The surface covered by this nanobody belonged to a bacterial protein of the histidine phosphatase family. It was built from short stretches of helix and several loops, with exposed leucines and isoleucines lying among charged, mostly acidic, side chains.

Target sequence: MKNIFCIRHGLAFHNIKAMEIGSDAYLMEECFDAPLVEKGIQQAKDLGNQWKGLNAIQIVFVSPLTRTLQTCQEIFQAHPGVKIIAHDQVKEYPQGLQICNKRREKLELEKQFPGIDFSGLDSESDEMWRDDRIEEIEELRERIEQFKTMLQELAETNIAIVSHSAYLNQFLYGTLGDESNPLKHCHPYQLEME

Starting nanobody: QVQLQESGGGLVQAGGSLRLSCAAAGRLDSDSRMGWFRQAPGKEREFVGTMKLSDGTPYYADSVKGRFIISRDNAKNTVYLQMNSLKPEDTAVYYCAALETGYNPFQLELYWGQGTQVTVSS

The two are predicted to dock like this:
Amino acid sequence: MKNIFCIRHGLAFHNIKAMEIGSDAYLMEECFDAPLVEKGIQQAKDLGNQWKGLNAIQIVFVSPLTRTLQTCQEIFQAHPGVKIIAHDQVKEYPQGLQICNKRREKLELEKQFPGIDFSGLDSESDEMWRDDRIEEIEELRERIEQFKTMLQELAETNIAIVSHSAYLNQFLYGTLGDESNPLKHCHPYQLEME
Amino acid sequence: QVQLQESGGGLVQAGGSLRLSCAAAGRLDSDSRMGWFRQAPGKEREFVGTMKLSDGTPYYADSVKGRFIISRDNAKNTVYLQMNSLKPEDTAVYYCAALETGYNPFQLELYWGQGTQVTVSS
């Protein structure tokens, strides 16, 4: 029995821009790998201070996008020594075209986030993100299934995943979600998995 | 299933102007966007600008703001890219794109034109 806690990153710059101009924000270079805004940082700090189950978490998987890495650092600051592993398979959907979903180079991320293990990233540059195509829904389903299979093989039973709205909605509920009722930022949604 | 055809590329001197056209054949919903991306040799394809078909609202990359203007012929599924004050750095293949939003804004359908070359000489 695995207890999996899924956490959407805190409020980020591309979220603010999309409220202003809609999904065109995701194409604009100013939203490349957008970081948390100050409110998003505070949301992550608040979760880390208020989450009674925090210290029971045995391992953390985090999307290697700046907003999720920042969220993870702020939440787990209060649980030092926990293993935090970056994993390309939990990056936002869709991969491709939308620049906000392209990660930085592995070496750059290692320098910026030294407490996070990036050794498992597939490549130095982001080869999952493509500039001329958009990830199909079946590709998302496949990478979710692969990731769930890996989780089932772990010895750890209390697992956190820090990721993104569309990815986590598909992971938890089998749908991409609805803009009128999005997943809350920095809220631990629980899934029990065999 | 949307087919896109660009036209209007060519050679122009720095500081000059050029107008690209993109005609769409097939049905596009009013929620769709048409726009432009460009790709310089050895570089990734980059966003230039889009226009929402329902209200004509345009959005531009910072590198082209104030110089490029997207417009639409209201009677046709045709968008234009007016490129002014051209720089050598604007040299690229320019691709027309159409982006349709499904029932969920995370589900995009993407259509590309074949591209038109723009060369800006110094």

All structures and binding outcomes here were predicted by computation, and none was measured. Residues are numbered sequentially along each chain, without an antibody numbering scheme.

At the start, the nanobody's CDR1 and CDR2 loops met the target helix carrying Asp24. CDR3 lay across target Leu97, Ile134 and the loop from Leu176 to Glu179, while framework residues added contacts around target Leu27, Leu97 and Asp131. Each candidate was made from the current lead, initially the starting design, and compared with it.

The first candidate, F106Y + L110W, was strongly disfavored by the calculation. In CDR3, Phe106 had rested against target Ala166 and Leu176, and Leu110 against target Leu97, Arg133 and Ile134. Both replacements added bulk and may have crowded these sites, but no reliable complex emerged to show it.

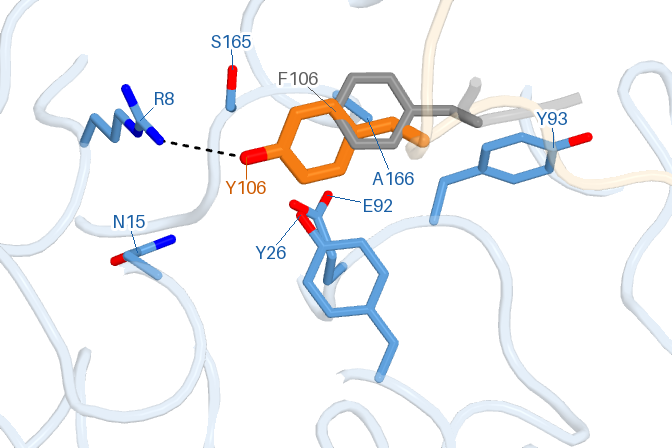
F106Y is shown near target Tyr26, Tyr93 and Ala166, with the old side chain gray, the new one orange and target residues blue. In every panel, a dashed line is a polar contact in that particular model; the text counts only contacts that most of the models share.

T50Y + L108H was expected to reduce affinity greatly. Thr50 in CDR2 had hydrogen-bonded to target Asp24, and Leu108 in CDR3 had touched target Ile134. The nanobody could no longer be placed with confidence, perhaps because tyrosine was too large or histidine too polar.

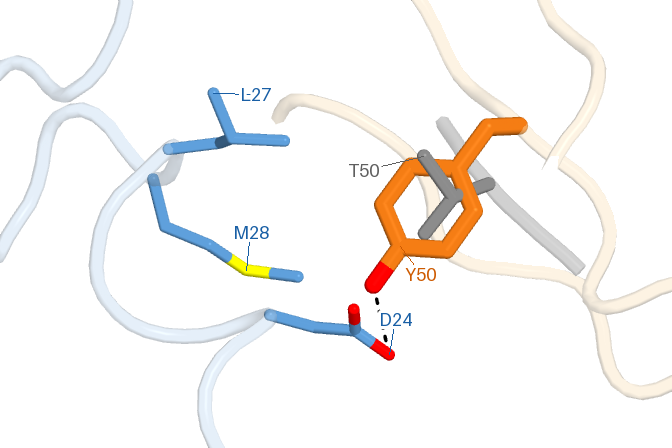
T50Y is shown with target Asp24, Leu27 and Met28.

The calculation also heavily disfavored Q107V. Gln107 in CDR3 had lain against target Leu176, and the variant had no dependable binding geometry. Although valine might seem a natural partner for leucine, its short, branched side chain may have changed the shape of the loop.

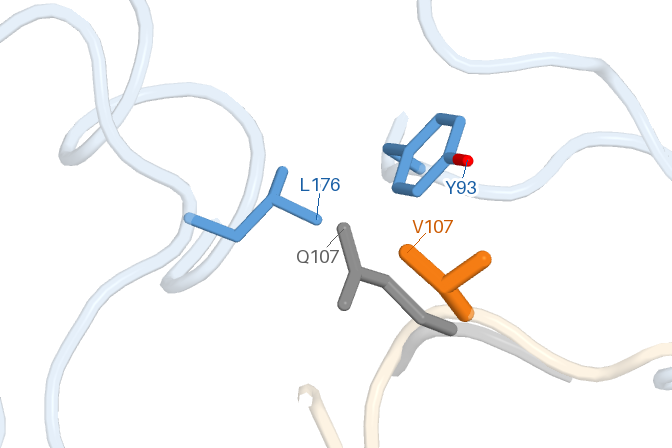
Q107V is shown beside target Tyr93 and Leu176.

K52R + P105S was expected to enhance affinity and became the current lead. In CDR2, Lys52 had made no lasting contact, whereas arginine grazed target Ile21 and Asp24. In CDR3, Ser105 kept proline's contact with target Glu179 and added a hydrogen bond to it. A hydroxyl suits a carboxylate, though either replacement could have supplied the gain.

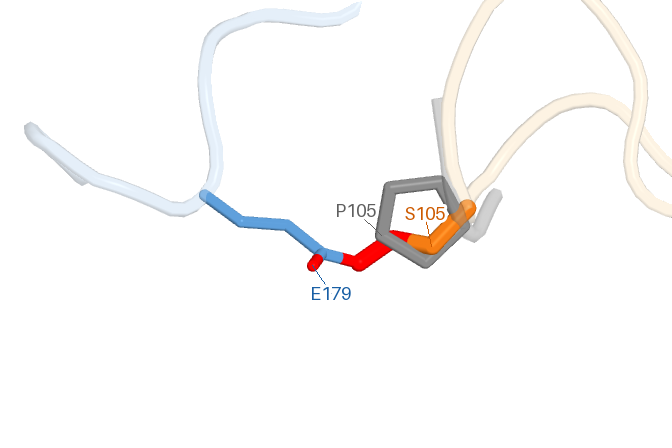
P105S is shown next to target Glu179.

With R33M + L108I, predicted affinity fell sharply. Arg33 in CDR1 had formed a salt bridge with target Asp24 and a hydrogen bond with target Ser23. Methionine offered no equivalent, and isoleucine altered the shape facing target Ile134. Either might explain why no convincing complex was found.

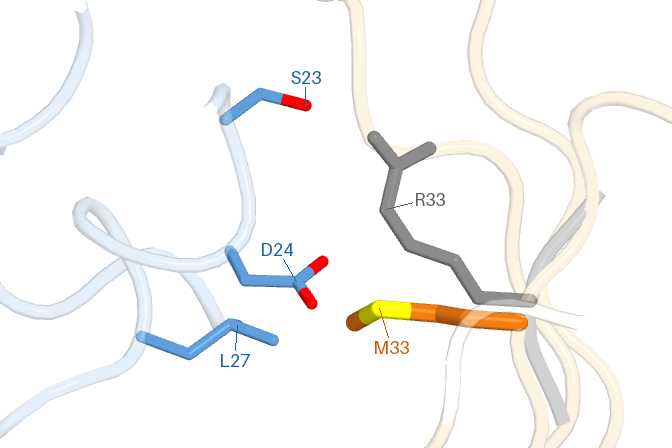
R33M is shown with target Ser23, Asp24 and Leu27.

T101E left expected affinity about the same and was not kept. Neither threonine nor glutamate at this CDR3 position engaged the target consistently.

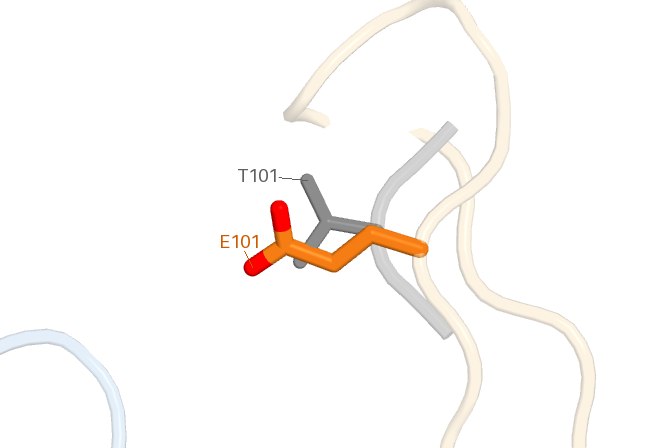
T101E is shown with no target residue near enough to draw.

Y59R + L99I was strongly disfavored. Tyr59 in CDR2 had covered target Ile21 and Asp24, while Leu99 in CDR3 had met target Leu97. The variant's placement was uncertain, and any attraction between arginine and aspartate may have been outweighed by poorer packing at either site.

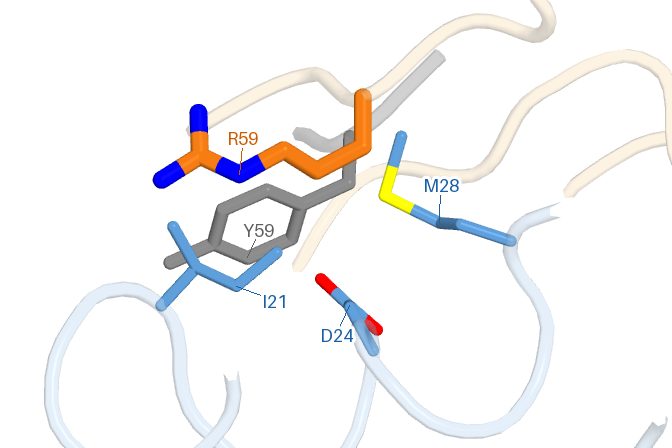
Y59R is shown near target Ile21, Asp24 and Met28.

A large reduction in affinity was expected from R33E + L110E. The first replacement put a negative charge where arginine had paired with target Asp24, and the second put one where leucine had met target Leu97 and Ile134. No trustworthy complex resulted, plausibly through repulsion, the cost of burying charge, or both.

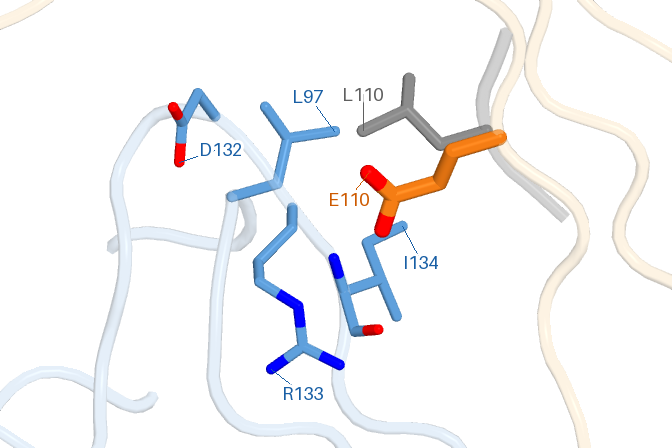
L110E is overlaid on the earlier pose, beside target Leu97, Asp132, Arg133 and Ile134.

L110D alone was also expected to reduce affinity greatly, with no clear binding mode. Target Arg133 might have seemed a partner for aspartate, but the site also held two hydrophobic target side chains. This isolated replacement suggested that nonpolar packing by binder Leu110 mattered more than a possible charge pair.

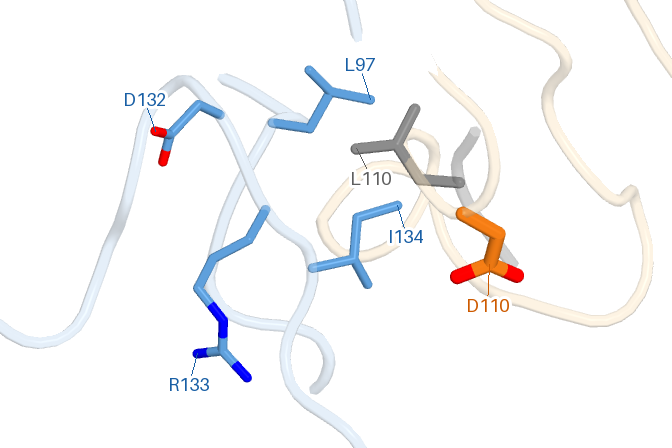
L110D is overlaid on the earlier pose, among target Leu97, Asp132, Arg133 and Ile134.

The calculation disfavored R52Y + F106L. Binder Tyr52 only brushed target Ser23, in place of arginine's light contacts with Ile21 and Asp24, while binder Leu106 still met target Leu176. Elsewhere, binder Arg33 lost its packing against Asp24 and binder Ser105 let go of Glu179, so the cost may have been spread across the interface.

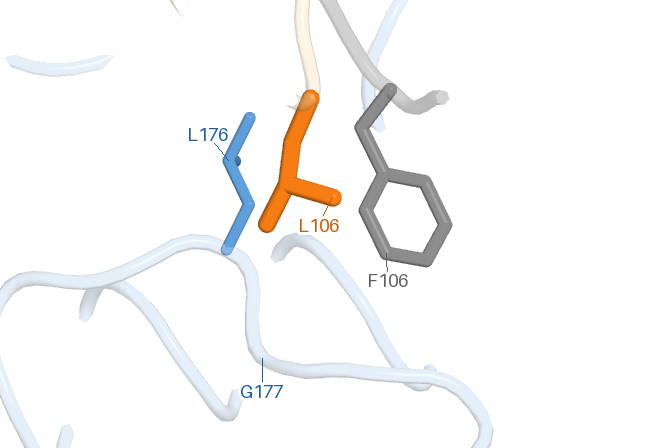
F106L is shown near target Leu176 and Gly177, with the old binder laid onto the new pose.

S105A made no appreciable difference to predicted affinity, and serine stayed. Alanine gave up both the hydrogen bond and the packing with target Glu179, which suggested that these contacts contributed little on balance.

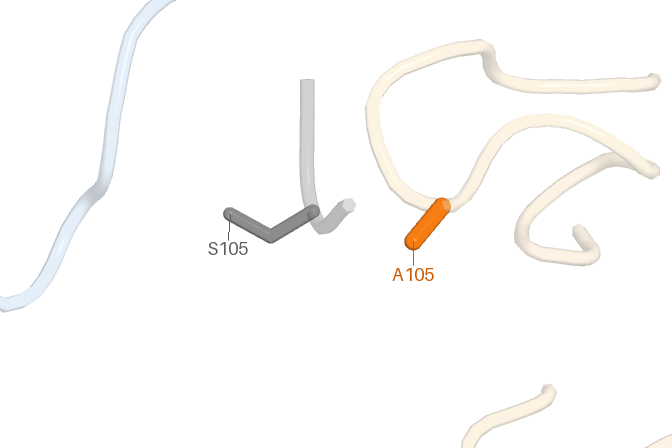
S105A is shown with the old binder laid onto the new pose and no target residue close enough to draw.

S105F was expected to reduce affinity. Phenylalanine touched target Glu179 without a hydrogen bond. Since alanine had lost that bond harmlessly, the likelier problem was a large nonpolar ring against a charged group.

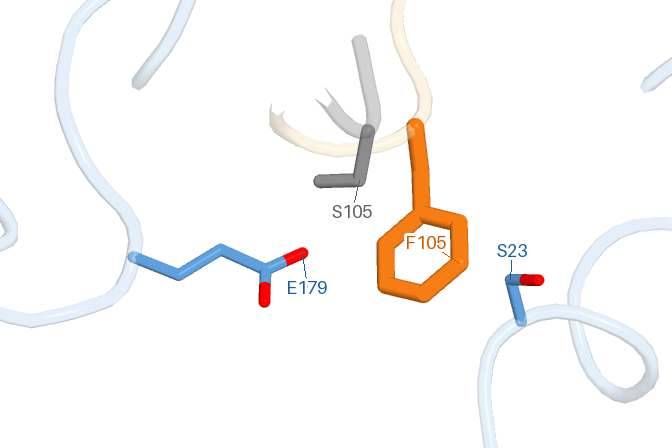
S105F is shown with target Ser23 and Glu179.

T50K + F106I was heavily disfavored, leaving the complex poorly defined. Lysine might have complemented target Asp24, but it was much longer than the threonine bonded there, and isoleucine reshaped the side chain facing target Leu176. Their effects could not be separated.

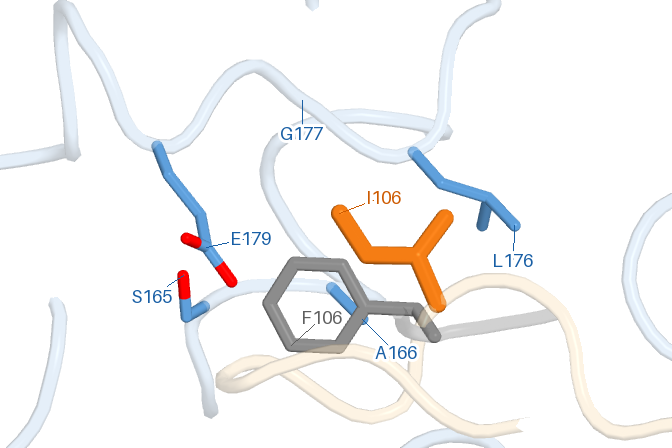
F106I is shown near target Ala166, Leu176 and Glu179.

D31N was favored by the calculation and joined the current lead. Neither side chain at this CDR1 position held a contact with the target, and binder Ser105 lost its packing against target Glu179, so the contacts did not explain the gain. Removing a negative charge may have helped against an acidic surface.

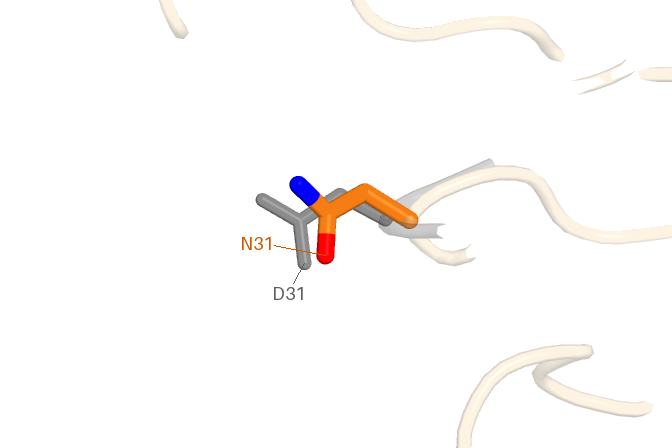
D31N is shown with no target residue within drawing range.

R33Y + F106L was expected to reduce affinity severely, and the model found no reliable placement. The pair removed the charge that bridged to target Asp24 and the ring that now lay along target Leu176 through Glu179. Both losses may have contributed.

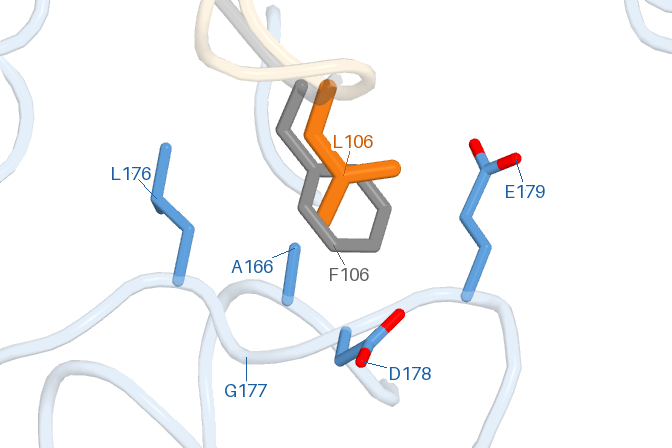
F106L is overlaid on the earlier pose, near target Ala166 and Leu176 through Glu179.

For R33G + L108W, the calculation predicted reduced affinity. Binder Trp108 reached beyond target Ile134 to Ser23, Leu27 and Gln98. However, glycine gave up the salt bridge to target Asp24, binder Thr50 traded its hydrogen bond there for simple packing, and binder Leu99 left target Leu97. The broader contact apparently did not repay these losses.

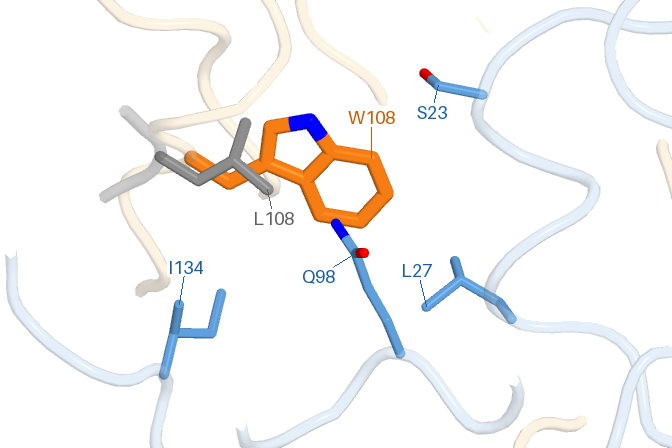
L108W is shown among target Ser23, Leu27, Gln98 and Ile134.

T101E + F106N was expected to enhance affinity, and both replacements were carried forward. Binder Glu101 now hydrogen-bonded to target Ser23, while binder Asn106 lay against target Tyr93 and Ala166, away from the loop that phenylalanine had covered. Its neighbors engaged that loop: Asn104 met target Leu176 and bonded to the Gly177 backbone, and the Ser105 backbone bonded to target Glu179. T101E had been neutral in an earlier lead, so the pair may have worked together by letting CDR3 resettle.

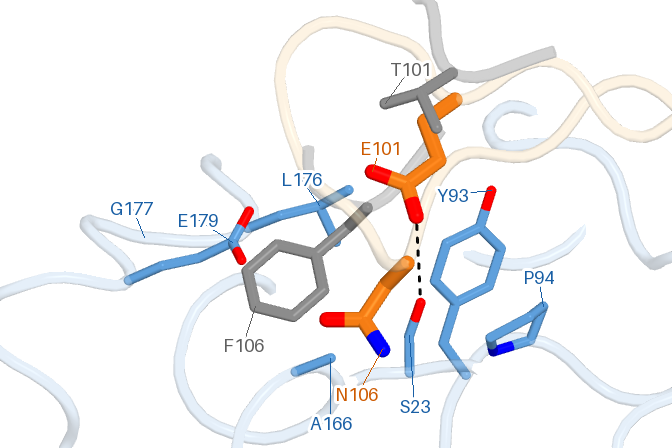
T101E + F106N is shown with target Ser23, Tyr93, Ala166, Leu176 and Glu179.

N104V + L110G was strongly disfavored. In CDR3, Val104 still touched target Leu176 but lost the bond to Gly177 and the contact with Glu179, while Gly110 made none of leucine's contacts. Despite some new packing elsewhere, binder Leu99, Ser105 and Asn106 also lost interactions, suggesting a wider disturbance of the loop.

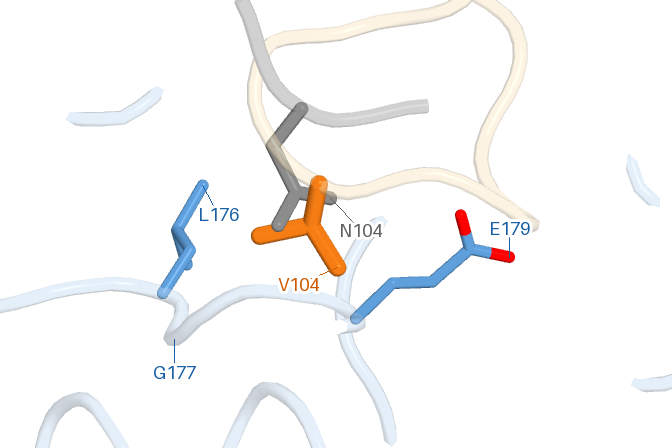
N104V is shown beside target Leu176, Gly177 and Glu179.

The best design overall therefore carried D31N + K52R + T101E + P105S + F106N. The calculation favored it far above the start and predicted its interface with confidence.

Final sequence: QVQLQESGGGLVQAGGSLRLSCAAAGRLDSNSRMGWFRQAPGKEREFVGTMRLSDGTPYYADSVKGRFIISRDNAKNTVYLQMNSLKPEDTAVYYCAALEEGYNSNQLELYWGQGTQVTVSS

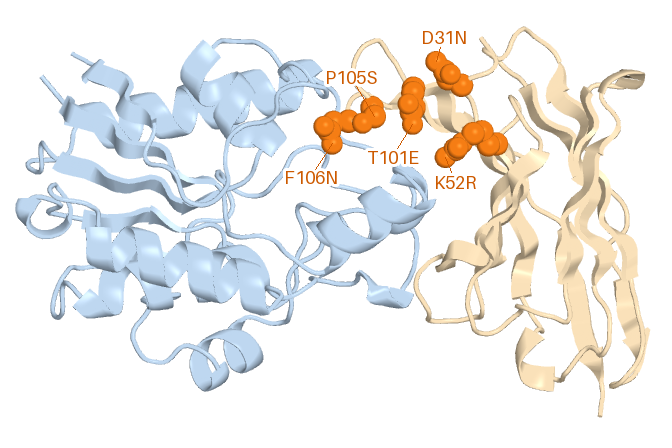
The whole final complex is shown with the target pale blue, the binder pale orange and the side chains that differ from the start as orange spheres.

Taken together, the predictions favored a binder that met three parts of this target. Around target Ser23 and Asp24, they favored positive charge and hydrogen bonds: binder Arg33 and Arg52 formed salt bridges, Thr50 and Glu101 made hydrogen bonds, and Tyr59 packed alongside. Over target Leu97 and Ile134, they favored hydrophobic side chains, with binder leucines at 99, 108 and 110 supported by framework Phe37 and Trp112. From target Tyr93 and Ala166 to the Leu176 loop, they favored compact polar residues, namely binder Asn104, Ser105 and Asn106, although alanine had also served at 105. Away from the contacts, asparagine was preferred to aspartate at binder position 31.

The clearest things to avoid in the binder, each tested alone, were aspartate at 110, valine at 107 and phenylalanine at 105. Every candidate that replaced Arg33, Thr50 or Leu108 was also disfavored, though always with a second replacement that could have shared the cost.